# Side-Chain Recognition Between a Nanobody and EngB

The target was the probable GTP-binding protein EngB, from the Terrabacteria group.

Target sequence: MEVHNVELQISAVRPDQYPEQGYPEIALVGRSNVGKSSLTNTLINRKSYARTSSQPGKTQTLNFYRVEDQLFFVDVPGYGYAKVSQKEREKWGKMIEKYITSRKELKGVISLVDARHEPTDDDITMYQYLRYYDIPVLVVATKSDKIARGKWNQHESKIKKALDFDGSSAFQMFSAQTKMGKEEVWKWIEDRMGE

Starting nanobody, numbered sequentially rather than by antibody convention: QLQLVESGGGLVQAGGSLRLSCTASGFAIGMGWFRQGPGKEREFVASIIYSGRTWYYADSVKGRFTISRDNAKNTLYLQMNSLKSEDTAVYYCAATTAWGRLQLYRESPYDYWGKGTRVTVSS

Here is the predicted structure of the unmutated complex.
Amino acid sequence: MEVHNVELQISAVRPDQYPEQGYPEIALVGRSNVGKSSLTNTLINRKSYARTSSQPGKTQTLNFYRVEDQLFFVDVPGYGYAKVSQKEREKWGKMIEKYITSRKELKGVISLVDARHEPTDDDITMYQYLRYYDIPVLVVATKSDKIARGKWNQHESKIKKALDFDGSSAFQMFSAQTKMGKEEVWKWIEDRMGE
Amino acid sequence: QLQLVESGGGLVQAGGSLRLSCTASGFAIGMGWFRQGPGKEREFVASIIYSGRTWYYADSVKGRFTISRDNAKNTLYLQMNSLKSEDTAVYYCAATTAWGRLQLYRESPYDYWGKGTRVTVSS
Repeated sequence: MEVHNVELQISAVRPDQYPEQGYPEIALVGRSNVGKSSLTNTLINRKSYARTSSQPGKTQTLNFYRVEDQLFFVDVPGYGYAKVSQKEREKWGKMIEKYITSRKELKGVISLVDARHEPTDDDITMYQYLRYYDIPVLVVATKSDKIARGKWNQHESKIKKALDFDGSSAFQMFSAQTKMGKEEVWKWIEDRMGE
Repeated sequence: QLQLVESGGGLVQAGGSLRLSCTASGFAIGMGWFRQGPGKEREFVASIIYSGRTWYYADSVKGRFTISRDNAKNTLYLQMNSLKSEDTAVYYCAATTAWGRLQLYRESPYDYWGKGTRVTVSS
């Protein structure tokens, strides 16, 4: 997709705040600092429109980016290590569960992992959680430019084994630095939009 | 609201075995067992994350108890072998949907609790 127009339309914590346009939605999930904002900016042809947010005390929200009046990217707050209260983590979990289980506009999830490392327990749990609900998943292994090209298949195999990768899911090596994988990620997104 | 229902408790002779089950009404990232013996504070027994790759045991049960889960059935198990009188307690199933929590040996991560199942170990 050629992207010229992007707008952050709404930051939502409840379903009554979700956009009403009926556009297909692609959610992005991953650990904090895995490169989710960098992927988002690469997909929308921006340098810093979507920003990393790890500010303590800030309310965690689903951020709906309207893309070309055809699609929402749904930026899900990063999981993993966070210095937040038990109550805040519970609210985060309920917000995500409600979105994933009830939102018919959700056509797929891009689940980001770091290509340099084996998936964390949180990465594995997120993937298996999405598959439990039969959500289409693209696993994007970020920061692939940090790995010698000759070792990419080895890293992919290790990641897939750790996730107990489902043959119905897709996998893509990605680098925001080189833009490797951008077109393949867009092809997957566009296939999901047609459903 | 996630609901947890324990079963499998009962009376057993010392040295015997029991298997506890806990059925959850939906997805839980982490699940665990706690117990409260007569006149005692509730204490951790064992826990396991959804992936099965991270698990914990209290020192008092290590080697005798095995925790497992069947994610297709949303069911948590505790196989208790070589039971001792000090294992007599009400056993509680606990669960969390909180993401990123790996300290499943503490009570604070767990948002949901069952009503418990009684285990009595006779000498």

All structures and binding outcomes described here were computational predictions, and none came from an assay.

## 1. R53L

In the predictions, R53L appeared to have no effect on binding. The binder's Arg53 had rested against Ile124 and Ala162 of the target, whereas leucine lay against target Asp121. Elsewhere, binder Leu102 reached target Arg89, and binder Asn74 lost its hydrogen bond to target Tyr132. Gains and losses may have cancelled, and the starting design remained the running best.

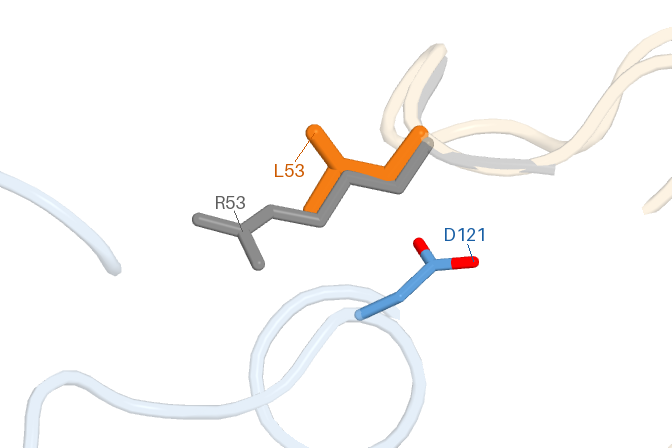
R53L beside target Asp121, with the old binder laid onto the new pose, the old side chain gray, the new one orange and the target blue. Dashes in these pictures mark polar contacts in a single prediction; only those that persist from model to model count as bonds in the text.

## 2. L102R

As for L102R, the mutant was predicted to bind much like the running best and was not kept. Leucine had made no steady contact. In a shifted pose, arginine formed a salt bridge with target Asp122 but also pressed against the positively charged target Arg89. Binder Ile29 reached target Tyr129, while the Asn74 hydrogen bond was again lost. Repulsion plausibly offset the new attraction.

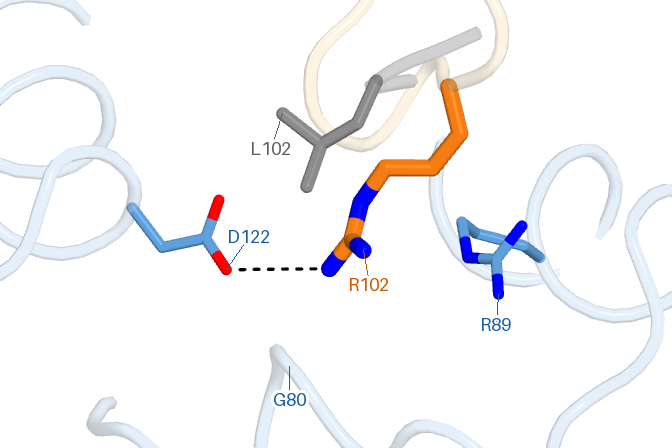
L102R with target Gly80, Arg89 and Asp122, the old binder laid onto the new pose.

## 3. F27M

F27M yielded a binder expected to grip the target about as firmly as the running best. Phe27 had leaned on the target's helical Tyr129 and Tyr133, and methionine touched both plus Tyr132. This aromatic patch seemed to accept a flexible hydrophobic chain as readily as a ring. Phenylalanine stayed.

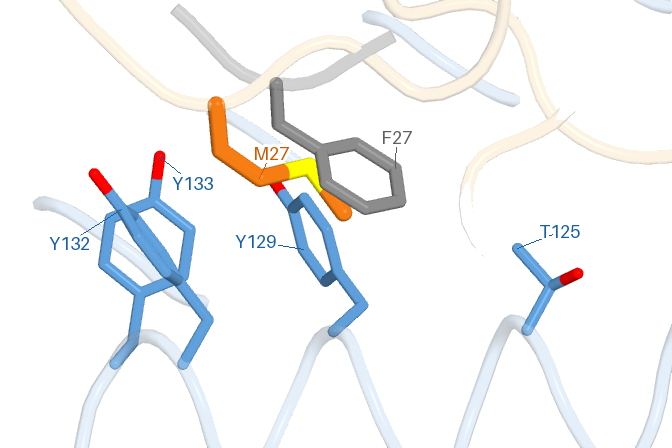
F27M with target Thr125, Tyr129, Tyr132 and Tyr133.

## 4. Y112W

The Y112W change was neutral for predicted binding and was set aside. Neither ring made steady contact with the target, so the larger one probably had nothing to add. A new contact between binder Pro109 and target Gln86 brought no evident benefit.

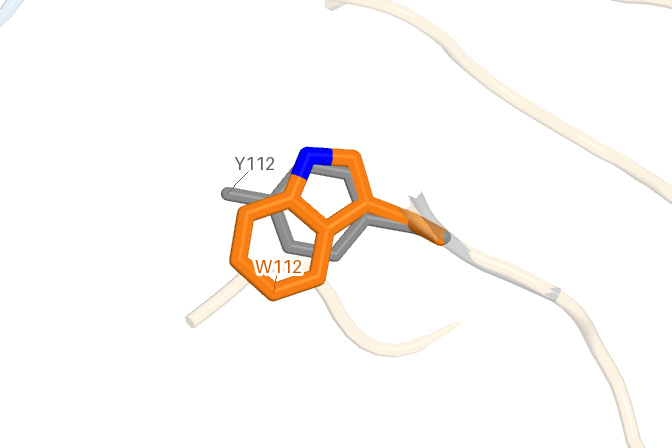
Y112W, the old binder laid onto the new pose, with no target residue near enough to draw.

## 5. P109E

In terms of predicted binding, P109E made the binder superior to the running best, and it was carried forward. Pro109 had hydrogen-bonded through its backbone to target Gln86, while glutamate only grazed Gln86 and Arg89 on that helix. A negative charge near Arg89 may have helped, but these sparse contacts did not explain the gain.

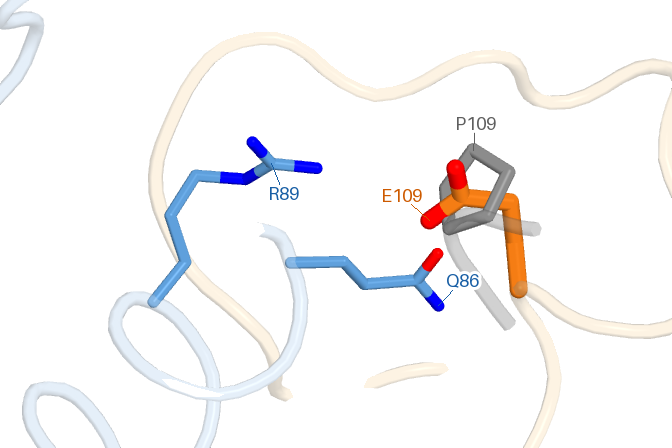
P109E with target Gln86 and Arg89.

## 6. R101N

Introducing R101N left the computed affinity essentially unchanged. Binder Arg101 had made a backbone hydrogen bond to target Arg89 while sitting near the like charge of target Arg31. Asparagine merely brushed the target's Gly80, Tyr81, Ala82, Arg89 and Asp122, and the backbone of binder Gly100 took over the bond to Arg89. The exchange was apparently even, and the running best was retained.

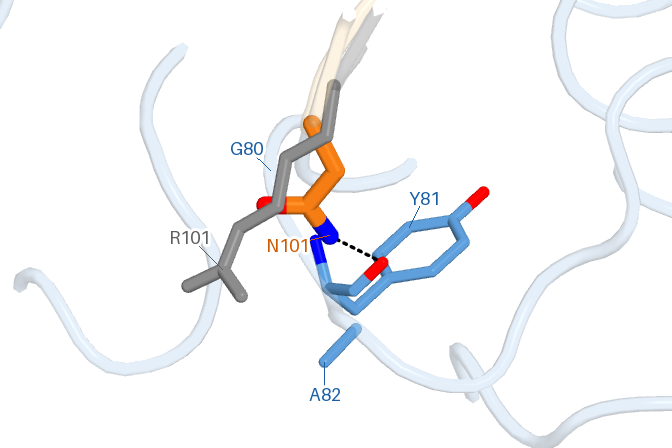
R101N with target Gly80, Tyr81 and Ala82.

## 7. I29L/R53G

I29L/R53G appeared to impair modelled binding and was dropped. Leu29 met target Thr125 as isoleucine had. In the running best, Arg53 had formed a salt bridge with target Glu118 and covered Ile124, whereas glycine scarcely reached Asp121. Binder Trp99 gained contact with target Asp122, and binder Phe27 left Thr125. Removing the side chain at position 53 was the likelier cause, although neither mutation was tested alone.

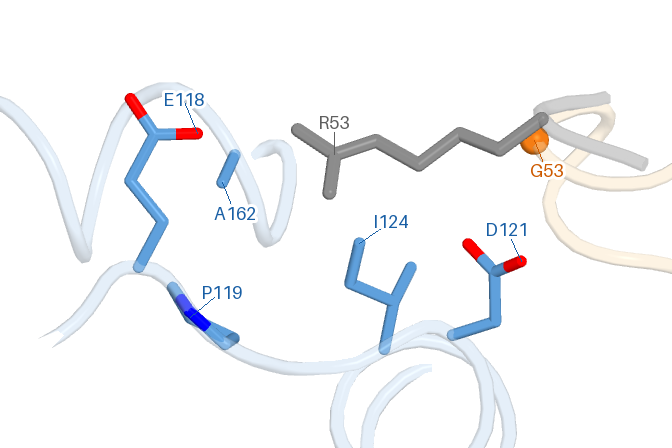
R53G with target Glu118, Pro119, Asp121, Ile124 and Ala162.

## 8. D111S

The D111S change helped predicted binding and joined P109E in the running best. Binder Asp111 had placed a negative charge near Glu90 on a target helix. Serine instead hydrogen-bonded to both Glu90 and its neighbour Gln86. A small, neutral hydroxyl group thus seemed to turn a repulsion into an attraction.

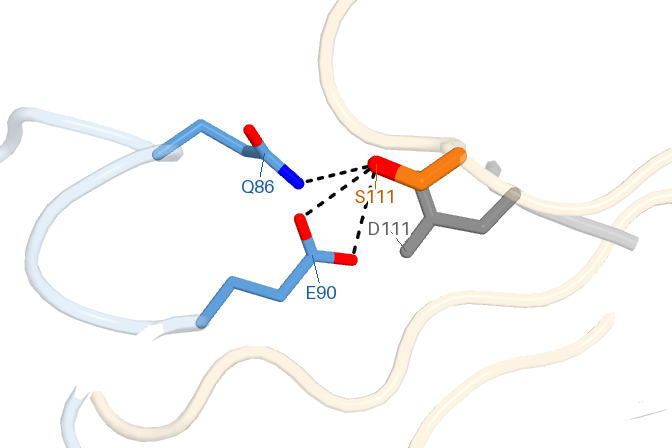
D111S with target Gln86 and Glu90.

## 9. W99L

W99L yielded a binder predicted to grip far less firmly than the running best, and it was rejected. Binder Trp99 had nestled among the target's helical Trp92, Thr125, Met126 and Tyr129. Leucine reached only Trp92 and Met126, and a new contact between binder Glu109 and target Gln86 did not compensate. Though hydrophobic, leucine was probably too small to span the site.

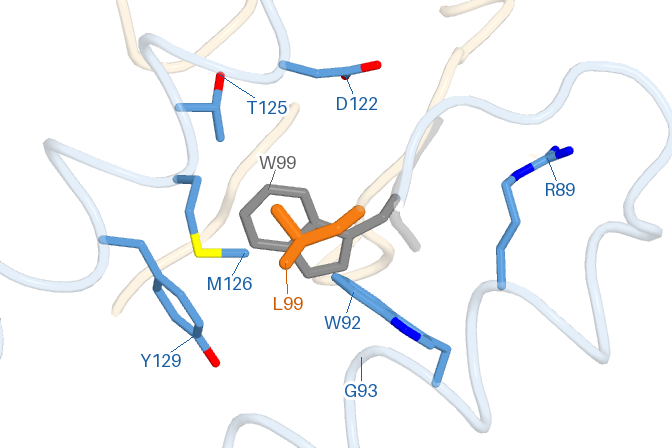
W99L with target Arg89, Trp92, Gly93, Asp122, Thr125, Met126 and Tyr129.

## 10. F27Y/W99T

With F27Y/W99T, the binder was expected to hold the target far more loosely, and neither mutation was kept. Binder Phe27 had covered target Thr125, Tyr129, Tyr132 and Tyr133, adjoining the surface occupied by Trp99. The mutant could not be placed reliably, so its contacts were unknown. The W99L result suggested that losing tryptophan was the main cost, but a contribution from F27Y could not be excluded.

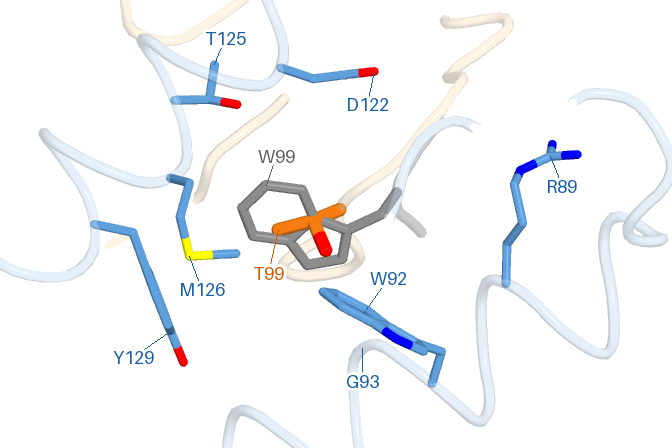
W99T with target Arg89, Trp92, Gly93, Asp122, Thr125, Met126 and Tyr129.

## 11. R101N

Introducing R101N into the binder that now carried P109E/D111S increased its predicted affinity, and the mutation was adopted. Here Arg101 had only skimmed target Tyr81 and Arg89. Asparagine hydrogen-bonded to the backbone of Gly80 in a target loop, and the backbone of binder Gly100 gained a bond to Arg89.

The same mutation had been neutral in design 6, before D111S, when the Gly100 bond also formed but asparagine only brushed the loop. The short amide may therefore have paid off only when its setting allowed it to bond there.

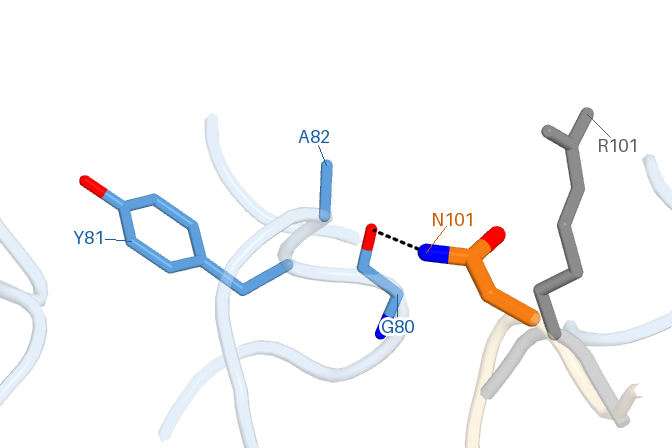
R101N beside target Gly80, Tyr81 and Ala82.

## 12. A98E/N101Y

In terms of modelled binding, A98E/N101Y made the binder far inferior to the running best, and the pair was discarded. Ala98 had fitted against target Arg89 and Glu90, whereas glutamate pressed a like charge against Glu90. Tyr101 traded the Gly80 hydrogen bond for contact with target Ala82. Binder Trp99 and Gly100 both lost their backbone bonds to Arg89, although binder Ser108 gained one to target Gln86. Repulsion, added bulk or both may have unseated the binder's loop.

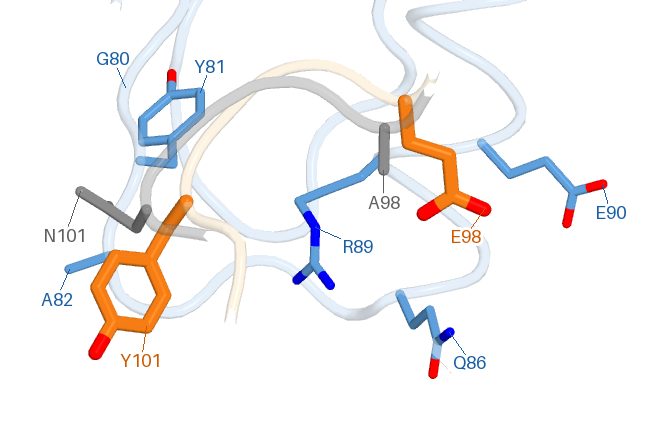
A98E/N101Y with target Gly80, Tyr81, Ala82, Gln86, Arg89 and Glu90.

## 13. G100V

G100V appeared to weaken computed binding, so glycine stayed. Valine preserved the backbone bond to target Arg89 and added contact with Tyr79, Gly80 and Arg89. However, binder Trp99 lost its backbone bond to Arg89, as did binder Glu109 to target Gln86. The branched side chain may have distorted a loop that relied on glycine's flexibility.

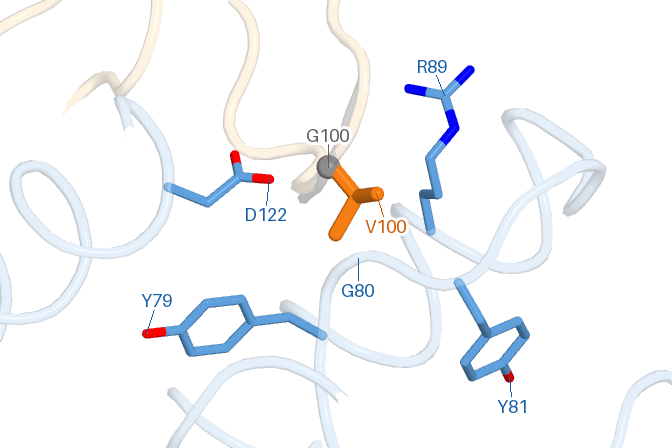
G100V with target Tyr79, Gly80, Tyr81, Arg89 and Asp122.

## 14. I29T/I49T

As for I29T/I49T, the mutant was predicted to bind more tightly and became the running best. Ile49 had hardly reached target Asp121 and Thr125, whereas Thr49 sat against Asp121 and hydrogen-bonded to it. Binder Ser51 gained a bond to the same residue. Thr29 kept little of isoleucine's contact with Thr125. Hydroxyl groups suit a carboxylate, making I49T the likelier contributor, but the two effects were not separated.

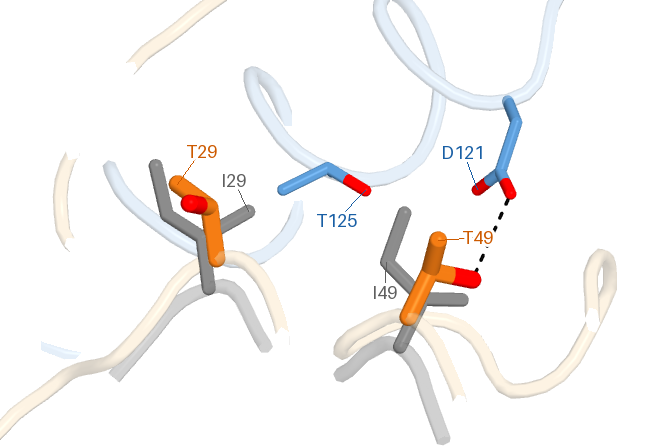
I29T/I49T with target Asp121 and Thr125.

## 15. W99Y

W99Y yielded a binder expected to grip far less firmly than the running best, and tryptophan was retained. Tyrosine kept the backbone bond to target Arg89 and the contacts with Trp92, Thr125 and Met126. It also reached target Tyr79 and Asp122 and hydrogen-bonded to the backbones of Asp122 and Met126. Like leucine, however, it lost Tyr129. The added contacts apparently could not replace the fit of the broad indole ring.

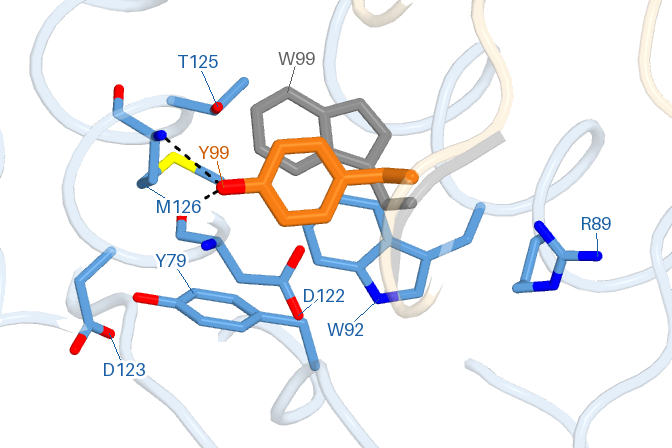
W99Y with target Tyr79, Arg89, Trp92, Asp122, Asp123, Thr125 and Met126.

## The final design and the target's preferences

The best overall was design 14, which carried I29T/I49T/R101N/P109E/D111S. It had a confidently modelled interface and was predicted to bind far better than the starting nanobody.

Final sequence: QLQLVESGGGLVQAGGSLRLSCTASGFATGMGWFRQGPGKEREFVASITYSGRTWYYADSVKGRFTISRDNAKNTLYLQMNSLKSEDTAVYYCAATTAWGNLQLYRESEYSYWGKGTRVTVSS

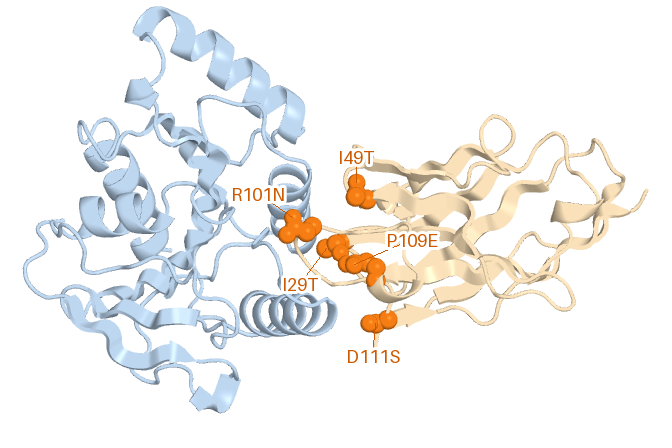
The final complex, with the target pale blue, the binder pale orange and side chains that differ from the start as orange spheres.

Above all, the predictions favored tryptophan at binder position 99, spanning target Trp92, Thr125, Met126 and Tyr129. Beside it, either phenylalanine or methionine at position 27 served to cover the target's tyrosines.

Around this hydrophobic centre they favored matched polar groups. Binder Thr49, Ser51 and Thr54 hydrogen-bonded to target Asp121, and binder Asn101 to the loop backbone at target Gly80 and Tyr81. Binder Glu109 ultimately formed a salt bridge with target Arg89, while neutral Ser111 bonded to target Glu90. Small residues at binder positions 98 and 100 seemed to preserve the backbone bonds to Arg89.

The predictions disfavored smaller side chains at position 99, acidic groups near target Glu90, bulk at position 100 and, less certainly, glycine at 53 or tyrosine at 101. Extra contacts were not rewarded when they came at the expense of the tryptophan's fit or its backbone hydrogen bond.